# Designing an antibody Fv against an IS110-like transposase protein

The target is a transposase IS110-like N-terminal domain-containing protein from Bacillota.

Target sequence: MISVGIDVSKGKSTVCILKPYGEIVSKPFNITHTQKDLSELSSMLFRLNDEVKIVMEATGIYHLPVLTYLQEKGFFVSVINPYLMKSYRNEKSAKSQNRQD

Starting antibody: VH: DVQLQESGPSLVKPSQTLSLTCSVTGDSISSGYWSWIRKFPGNRLEYMGYVRSIGGAYYNPSLKSRISITRDTSKNQYYLDLNSVTTEDTATYYCANKGFDYWGQGTLVTVSA VL: DIVLTQSPATLSVTPGNSVSLSCRASQSVEDYLHWYQQKSHESPRLLIKAATTRASGIPSRFSGSGSGTDFTLSINSVETEDFGMYFCQQMYDELITFGGGTKLEIK

All structures and binding outcomes here come from computed predictions, not measurements.

## H:Ile54→Leu

The H:Ile54→Leu substitution is predicted to boost affinity for the target. (H: and L: mark the antibody's heavy and light chains, each numbered sequentially; unprefixed residues belong to the target.)

In CDR-H2, both isoleucine and leucine rest against Phe76. The contacts don't explain the gain, though moving the side chain's branch outward may improve the fit against the ring. This mutant becomes the reference for the next comparison.

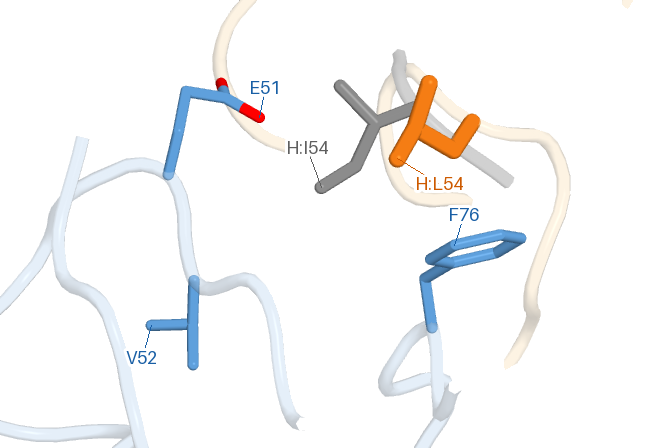
H:Ile54→Leu, with the old side chain in gray, the new one in orange, and target residues Glu51, Val52 and Phe76 in blue. Only one of the repeated predictions is pictured each time, with dashes for its possible hydrogen bonds; only those that persist from model to model count as bonds in the text.

## H:Gly56→Leu/H:Lys98→Tyr/L:Glu94→Phe

Here's the deal with this mutant: it is predicted to bind far worse. No reliable pose emerges, so we can only consider what it gives up.

H:Lys98 in CDR-H3 donates a hydrogen bond to the backbone of Asn49. L:Glu94 in CDR-L3 hydrogen-bonds to Ser42 and Ser43, while H:Gly56 in CDR-H2 just grazes Gly74. Bulky replacements could disturb any of these spots. The reference stands.

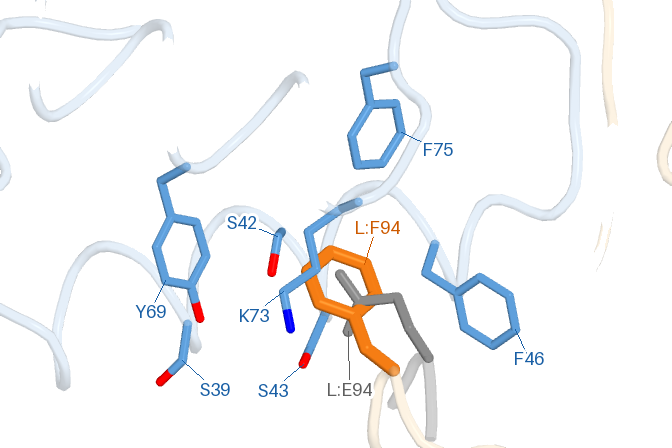
L:Glu94→Phe, laid onto the earlier design's pose, with Ser42, Ser43, Phe46 and Lys73.

## H:Arg52→Asn/H:Ala57→Trp/L:Asp93→Asn

With these substitutions, the complex is expected to form much less readily, and the reference is kept.

H:Arg52 in CDR-H2 lies along Gly74 and Phe75, but the shorter asparagine meets Glu51 instead. H:Trp57 retains alanine's backbone hydrogen bond to Gly74 and adds packing there, while L:93 stays peripheral. Elsewhere, H:Tyr33 leaves Phe46 for Glu51, H:Tyr58 leaves Lys73, and H:Lys98 loses its bond to Asn49. The heavy chain seems to slide into a poorer position.

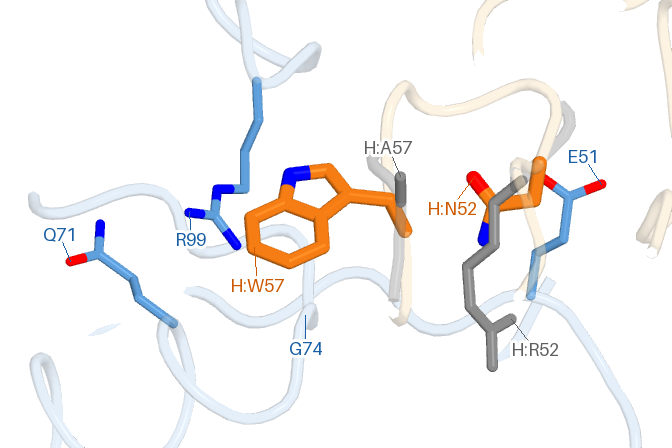
H:Ala57→Trp and H:Arg52→Asn near Glu51, Gln71 and Gly74, with the old binder laid onto the new pose.

## H:Tyr50→Phe/H:Leu54→Tyr/H:Ala57→Val

Predicted affinity decreases for this CDR-H2 mutant, so it is set aside.

H:Phe50 still contacts Phe46 but lacks the hydroxyl that bonds to the Lys73 backbone. H:Tyr54 remains on Phe76, while H:Val57 loses the backbone pairing with Gly74. The bond from H:Lys98 to Asn49 also goes. A looser hold on the target's backbone is a plausible cause.

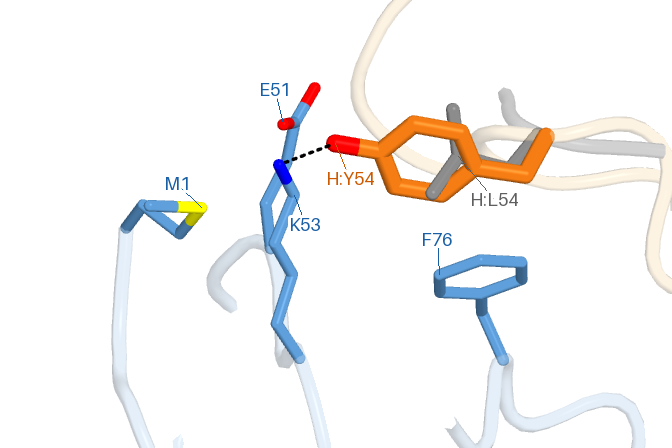
H:Leu54→Tyr with Met1, Glu51, Lys53 and Phe76.

## H:Arg52→Thr/H:Ala57→Thr

The verdict on this pair is sharply reduced predicted binding, and neither substitution is kept.

H:Thr52 touches Gly74 but no longer reaches Phe75, and the backbone bond from H:57 shifts from Gly74 to Glu72. H:Tyr50 and H:Tyr58 lose their interactions with Lys73, and H:Lys98 bonds to the backbone of Phe46 instead of Asn49. A new salt bridge between L:Glu94 and Lys73 apparently cannot make up for the rearrangement.

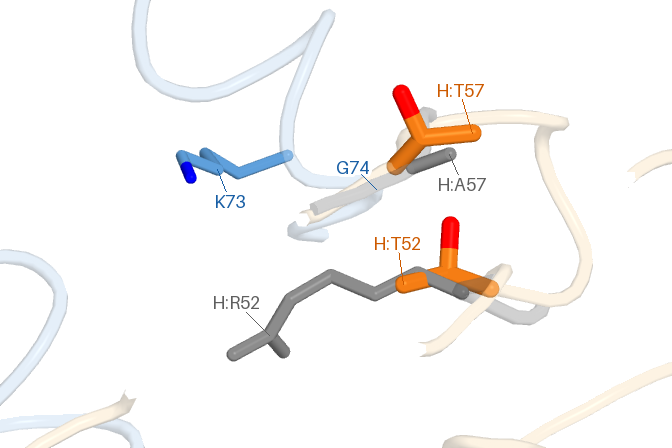
H:Arg52→Thr and H:Ala57→Thr beside Lys73 and Gly74, with the old binder laid onto the new pose.

## L:Met91→Val/L:Glu94→Val

A note on this CDR-L3 pair: modelled binding goes down, so the reference stays.

L:Met91 packs against Phe46, which valine hardly reaches. L:Val94 keeps contact with Phe46 and Lys73 and bonds to Ser43 through its backbone, but loses glutamate's hold on Ser42. L:Asp93 picks up a bond to Ser43. These valines may fit the target's helix less well, though their effects can't be separated.

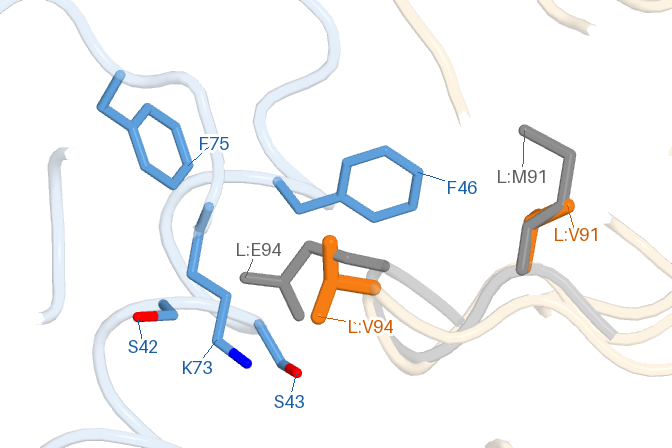
L:Glu94→Val and L:Met91→Val with Ser42, Ser43, Phe46 and Lys73.

## H:Gly56→Thr/L:Asp93→Tyr

This double substitution severely compromises predicted affinity and is dropped.

Both positions go from marginal contact to packing, H:Thr56 on Gly74 and L:Tyr93 on Ser43. Yet H:Tyr50 and H:Tyr58 lose their interactions with Lys73, and H:Lys98 again trades Asn49's backbone for Phe46's. Glycine allows close approach and unusual backbone angles, so CDR-H2 may need it here, although the tyrosine could also be responsible.

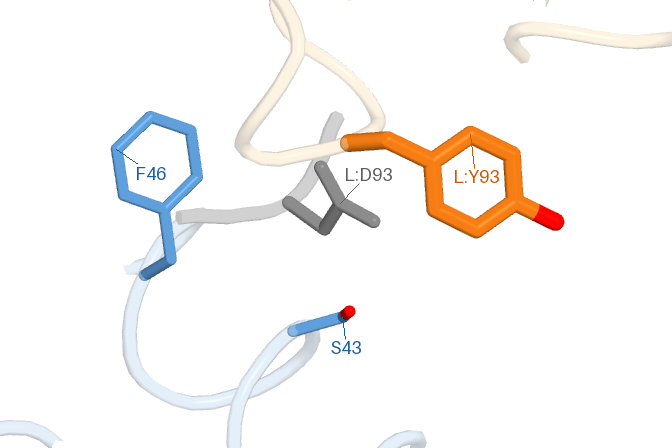
L:Asp93→Tyr beside Ser43 and Phe46.

## H:Tyr33→Ser/H:Ser53→Thr/L:Glu94→Met

As for this mutant, it is predicted to bind worse and does not replace the reference.

Serine at H:33 in CDR-H1 removes an aromatic partner of Phe46. H:Thr53 preserves the hydrogen bond to Glu51, while L:Met94 extends its packing to Phe75 but cannot keep glutamate's bonds to Ser42 and Ser43. Hydrogen bonds also disappear from H:Gly32 to Glu51, H:Tyr50 to Lys73 and H:Lys98 to Asn49. The added packing seems too little to offset these losses.

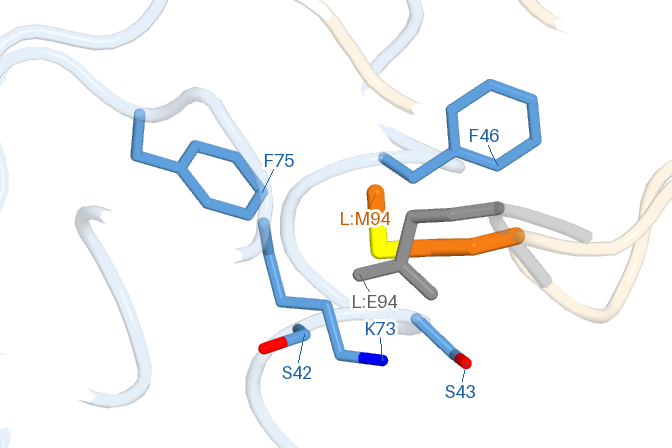
L:Glu94→Met with Ser42, Ser43, Phe46, Lys73 and Phe75.

## H:Leu54→Ser/L:Thr53→Ser/L:Ile96→Val

If the binder takes on these substitutions, its complex is expected to form less readily. The reference is unchanged.

H:Ser54 exchanges hydrophobic packing on Phe76 for a hydrogen bond to the Gly74 backbone. L:Val96 in CDR-L3 still meets Phe46, and L:53 in CDR-L2 has no lasting contact either way. H:Tyr50 and H:Tyr58 also lose their interactions with Lys73, and H:Lys98 its bond to Asn49. Uncovering Phe76 is one likely cost.

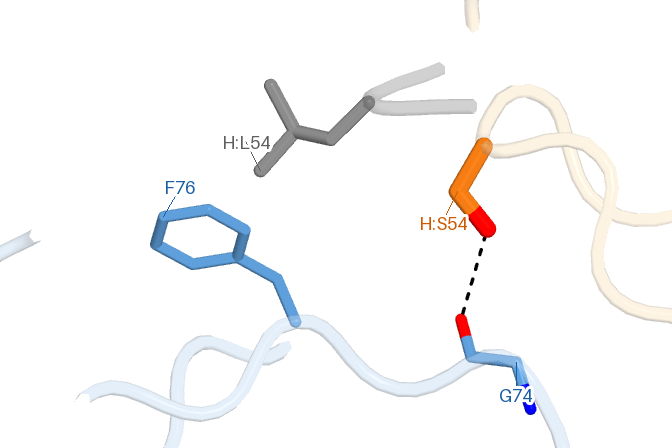
H:Leu54→Ser beside Gly74 and Phe76.

## H:Tyr50→Trp/L:Met91→Trp

The double tryptophan mutant's computed affinity falls steeply, and it is not carried forward.

L:Trp91 spreads across Phe46, Arg47 and Asn49. H:Trp50, however, abandons both Phe46 and the Lys73 backbone for Gly74. H:Arg52 leaves Gly74 and forms a salt bridge with Glu51, and H:Lys98 loses its bond to Asn49. Such large rings together may overcrowd the space around Phe46.

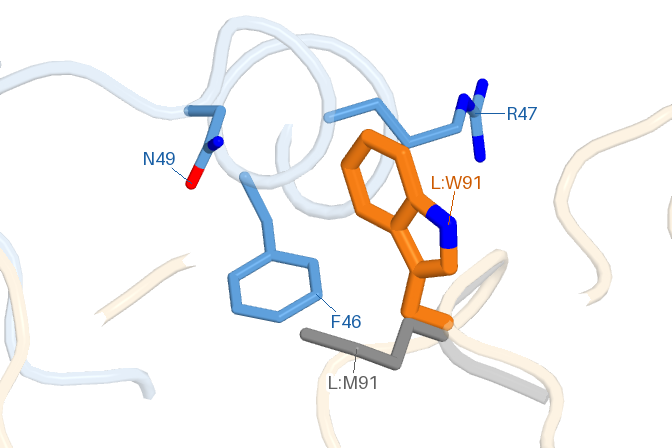
L:Met91→Trp with Phe46, Arg47 and Asn49.

## H:Tyr33→Phe/H:Tyr58→Ser

The predicted verdict here is reduced binding, which leaves the reference in place.

H:Phe33 keeps a ring against Phe46, but H:Ser58 in CDR-H2 scarcely reaches Lys73. Hydrogen bonds from H:Tyr50 to Lys73 and H:Gly32 to Glu51 are lost, even as L:Glu94 gains a salt bridge to Lys73. Lysine's long carbon stem packs well against aromatic rings, so losing that surface may matter.

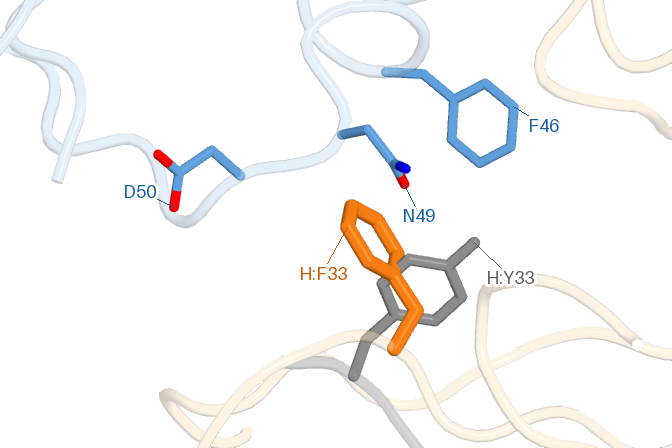
H:Tyr33→Phe with Phe46, Asn49 and Asp50.

## H:Ser31→Ala/H:Gly99→Asn

For this pair, predicted binding goes up, and the mutant becomes the new reference.

H:31 in CDR-H1 only brushes Glu51 as either serine or alanine. In CDR-H3, H:Gly99 has no stable contact, whereas asparagine hydrogen-bonds to Asn49. Amides can both donate and accept hydrogen bonds, making them natural partners. The new bond is the likelier source of the gain, although neither substitution is tested alone.

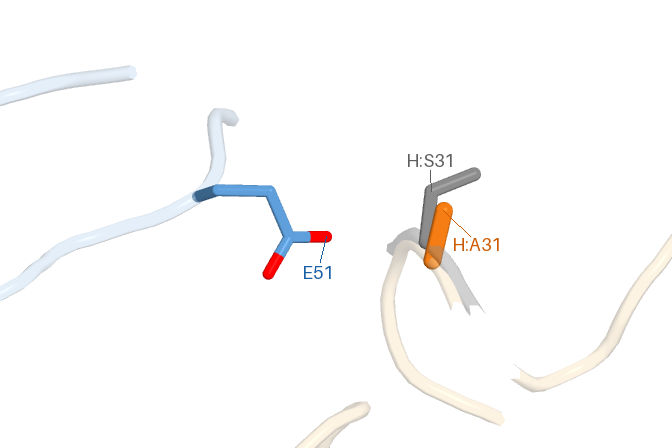
H:Ser31→Ala beside Glu51.

## H:Tyr58→Phe/L:Met91→Arg/L:Glu94→Pro

This triple substitution raises predicted affinity, and the mutant takes over as the reference.

H:Phe58 keeps the ring against Lys73. L:Arg91 gives up methionine's packing and only skims Phe46 and Arg47. L:Pro94 loses glutamate's hydrogen bonds but packs against Ser43, Phe46 and Lys73, and H:Arg52 gains a bond to the Asp50 backbone. Proline might hold CDR-L3 in a useful shape, a rigidity that valine and methionine lack, but credit belongs to the combination.

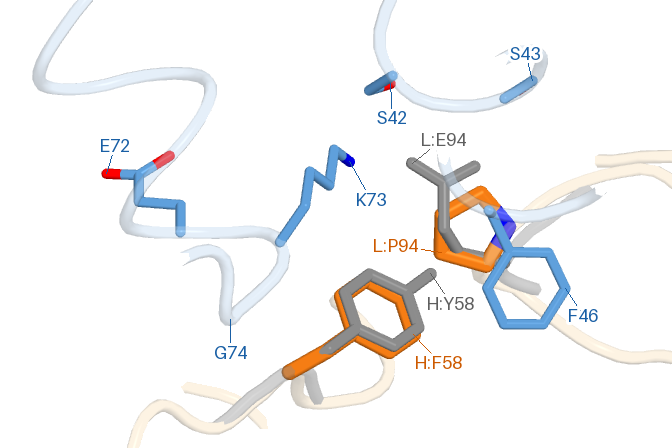
L:Glu94→Pro and H:Tyr58→Phe with Ser42, Ser43, Phe46 and Lys73.

## L:Tyr32→Trp/L:Tyr92→Phe

Here's how this mutant fares: it binds worse in the prediction, so the reference keeps both tyrosines.

L:32 in CDR-L1 and L:92 in CDR-L3 both still pack against Arg47, and L:92 retains its backbone hydrogen bond to it. Aromatic rings generally suit arginine's flat, charged end, and the unchanged contacts leave the drop unexplained.

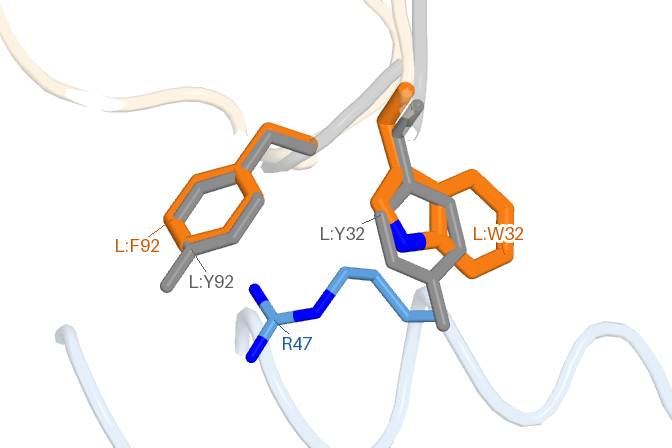
L:Tyr92→Phe and L:Tyr32→Trp beside Arg47.

## H:Ser53→Leu/L:Tyr92→Thr/L:Asp93→Glu

After these substitutions, the complex is expected to form far less readily, and none is retained.

Leucine at H:53 in CDR-H2 has no hydroxyl to offer Glu51 and makes no lasting contact. L:Thr92 keeps its interactions with Arg47, though without a ring. L:Glu93 now packs on Ser43, while L:Pro94 loses that contact. Depriving Glu51's carboxylate of a donor probably contributes, and a new backbone bond from H:Gly56 to Gly74 doesn't rescue the mutant.

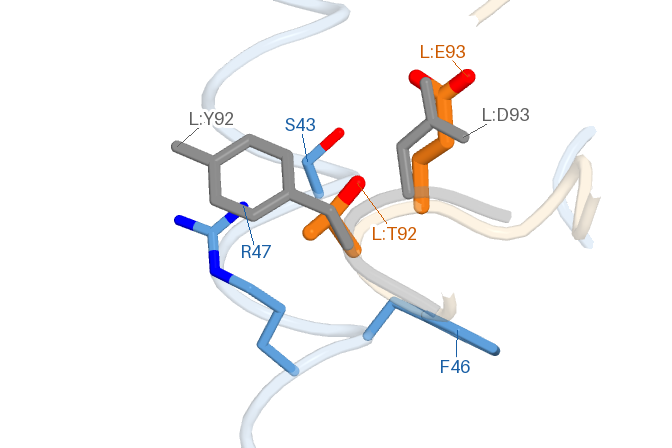
L:Tyr92→Thr and L:Asp93→Glu with Ser43, Phe46 and Arg47.

## H:Phe58→Trp/L:Pro94→Phe

This mutant's modelled affinity decreases, and the reference holds.

H:Trp58 stays against Lys73. L:Phe94 keeps proline's partners and adds Ser42 and Phe75, while H:Arg52 comes away from Gly74. Broader contact again brings no predicted benefit, perhaps because the larger rings crowd the site or because proline's rigidity is lost.

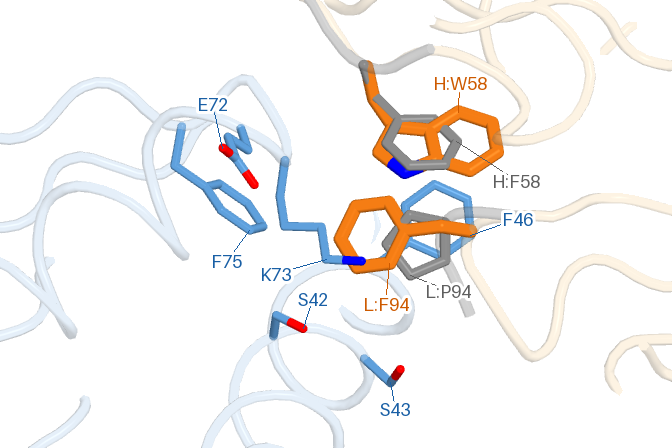
L:Pro94→Phe and H:Phe58→Trp with Ser42, Ser43, Phe46, Lys73 and Phe75.

## The best design and what this target wants

The best design combines H:Ser31→Ala/H:Ile54→Leu/H:Tyr58→Phe/H:Gly99→Asn/L:Met91→Arg/L:Glu94→Pro. It is predicted to bind far better than the starting antibody, with a confidently modelled interface.

Final sequence: VH: DVQLQESGPSLVKPSQTLSLTCSVTGDSISAGYWSWIRKFPGNRLEYMGYVRSLGGAFYNPSLKSRISITRDTSKNQYYLDLNSVTTEDTATYYCANKNFDYWGQGTLVTVSA VL: DIVLTQSPATLSVTPGNSVSLSCRASQSVEDYLHWYQQKSHESPRLLIKAATTRASGIPSRFSGSGSGTDFTLSINSVETEDFGMYFCQQRYDPLITFGGGTKLEIK

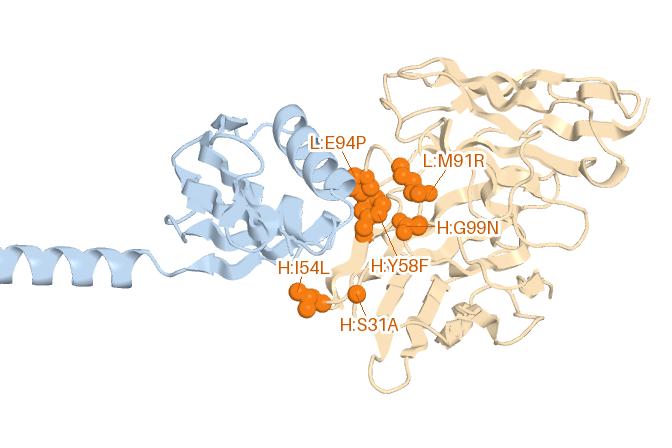
The whole final complex, with the target in pale blue, the binder in pale orange, and side chains that differ from the start as orange spheres.

On the target's helix, the predictions favor surrounding Phe46 with aromatic H:Tyr33 and H:Tyr50 and compact, nonpolar L:Pro94 and L:Ile96. Neighboring Arg47 is best served by tyrosines at L:32 and L:92.

Along the loop from Asn49 to Glu51, they favor hydrogen-bonding partners: H:Lys98 and H:Asn99 for Asn49, H:Arg52 for the Asp50 backbone, and H:Ser53 and the H:Gly32 backbone for Glu51.

From Glu72 to Phe76, the favored arrangement has framework residue H:Lys64 in a salt bridge with Glu72, a ring at H:58 against Lys73, and the H:Tyr50 hydroxyl on that lysine's backbone. Small H:Gly56 and H:Ala57 sit by Gly74, the long H:Arg52 reaches Phe75, and leucine at H:54 covers Phe76. Only that leucine's benefit is shown in isolation.

The predictions argue against shortening H:Arg52, enlarging H:56 or H:57, replacing L:Asp93, and adding bulky rings around Phe46, though all these lessons come from combined substitutions. Above all, they favor preserving the bonds from H:Tyr50 to Lys73 and H:Lys98 to Asn49: every mutant that loses either is predicted to bind worse, whatever contacts it gains.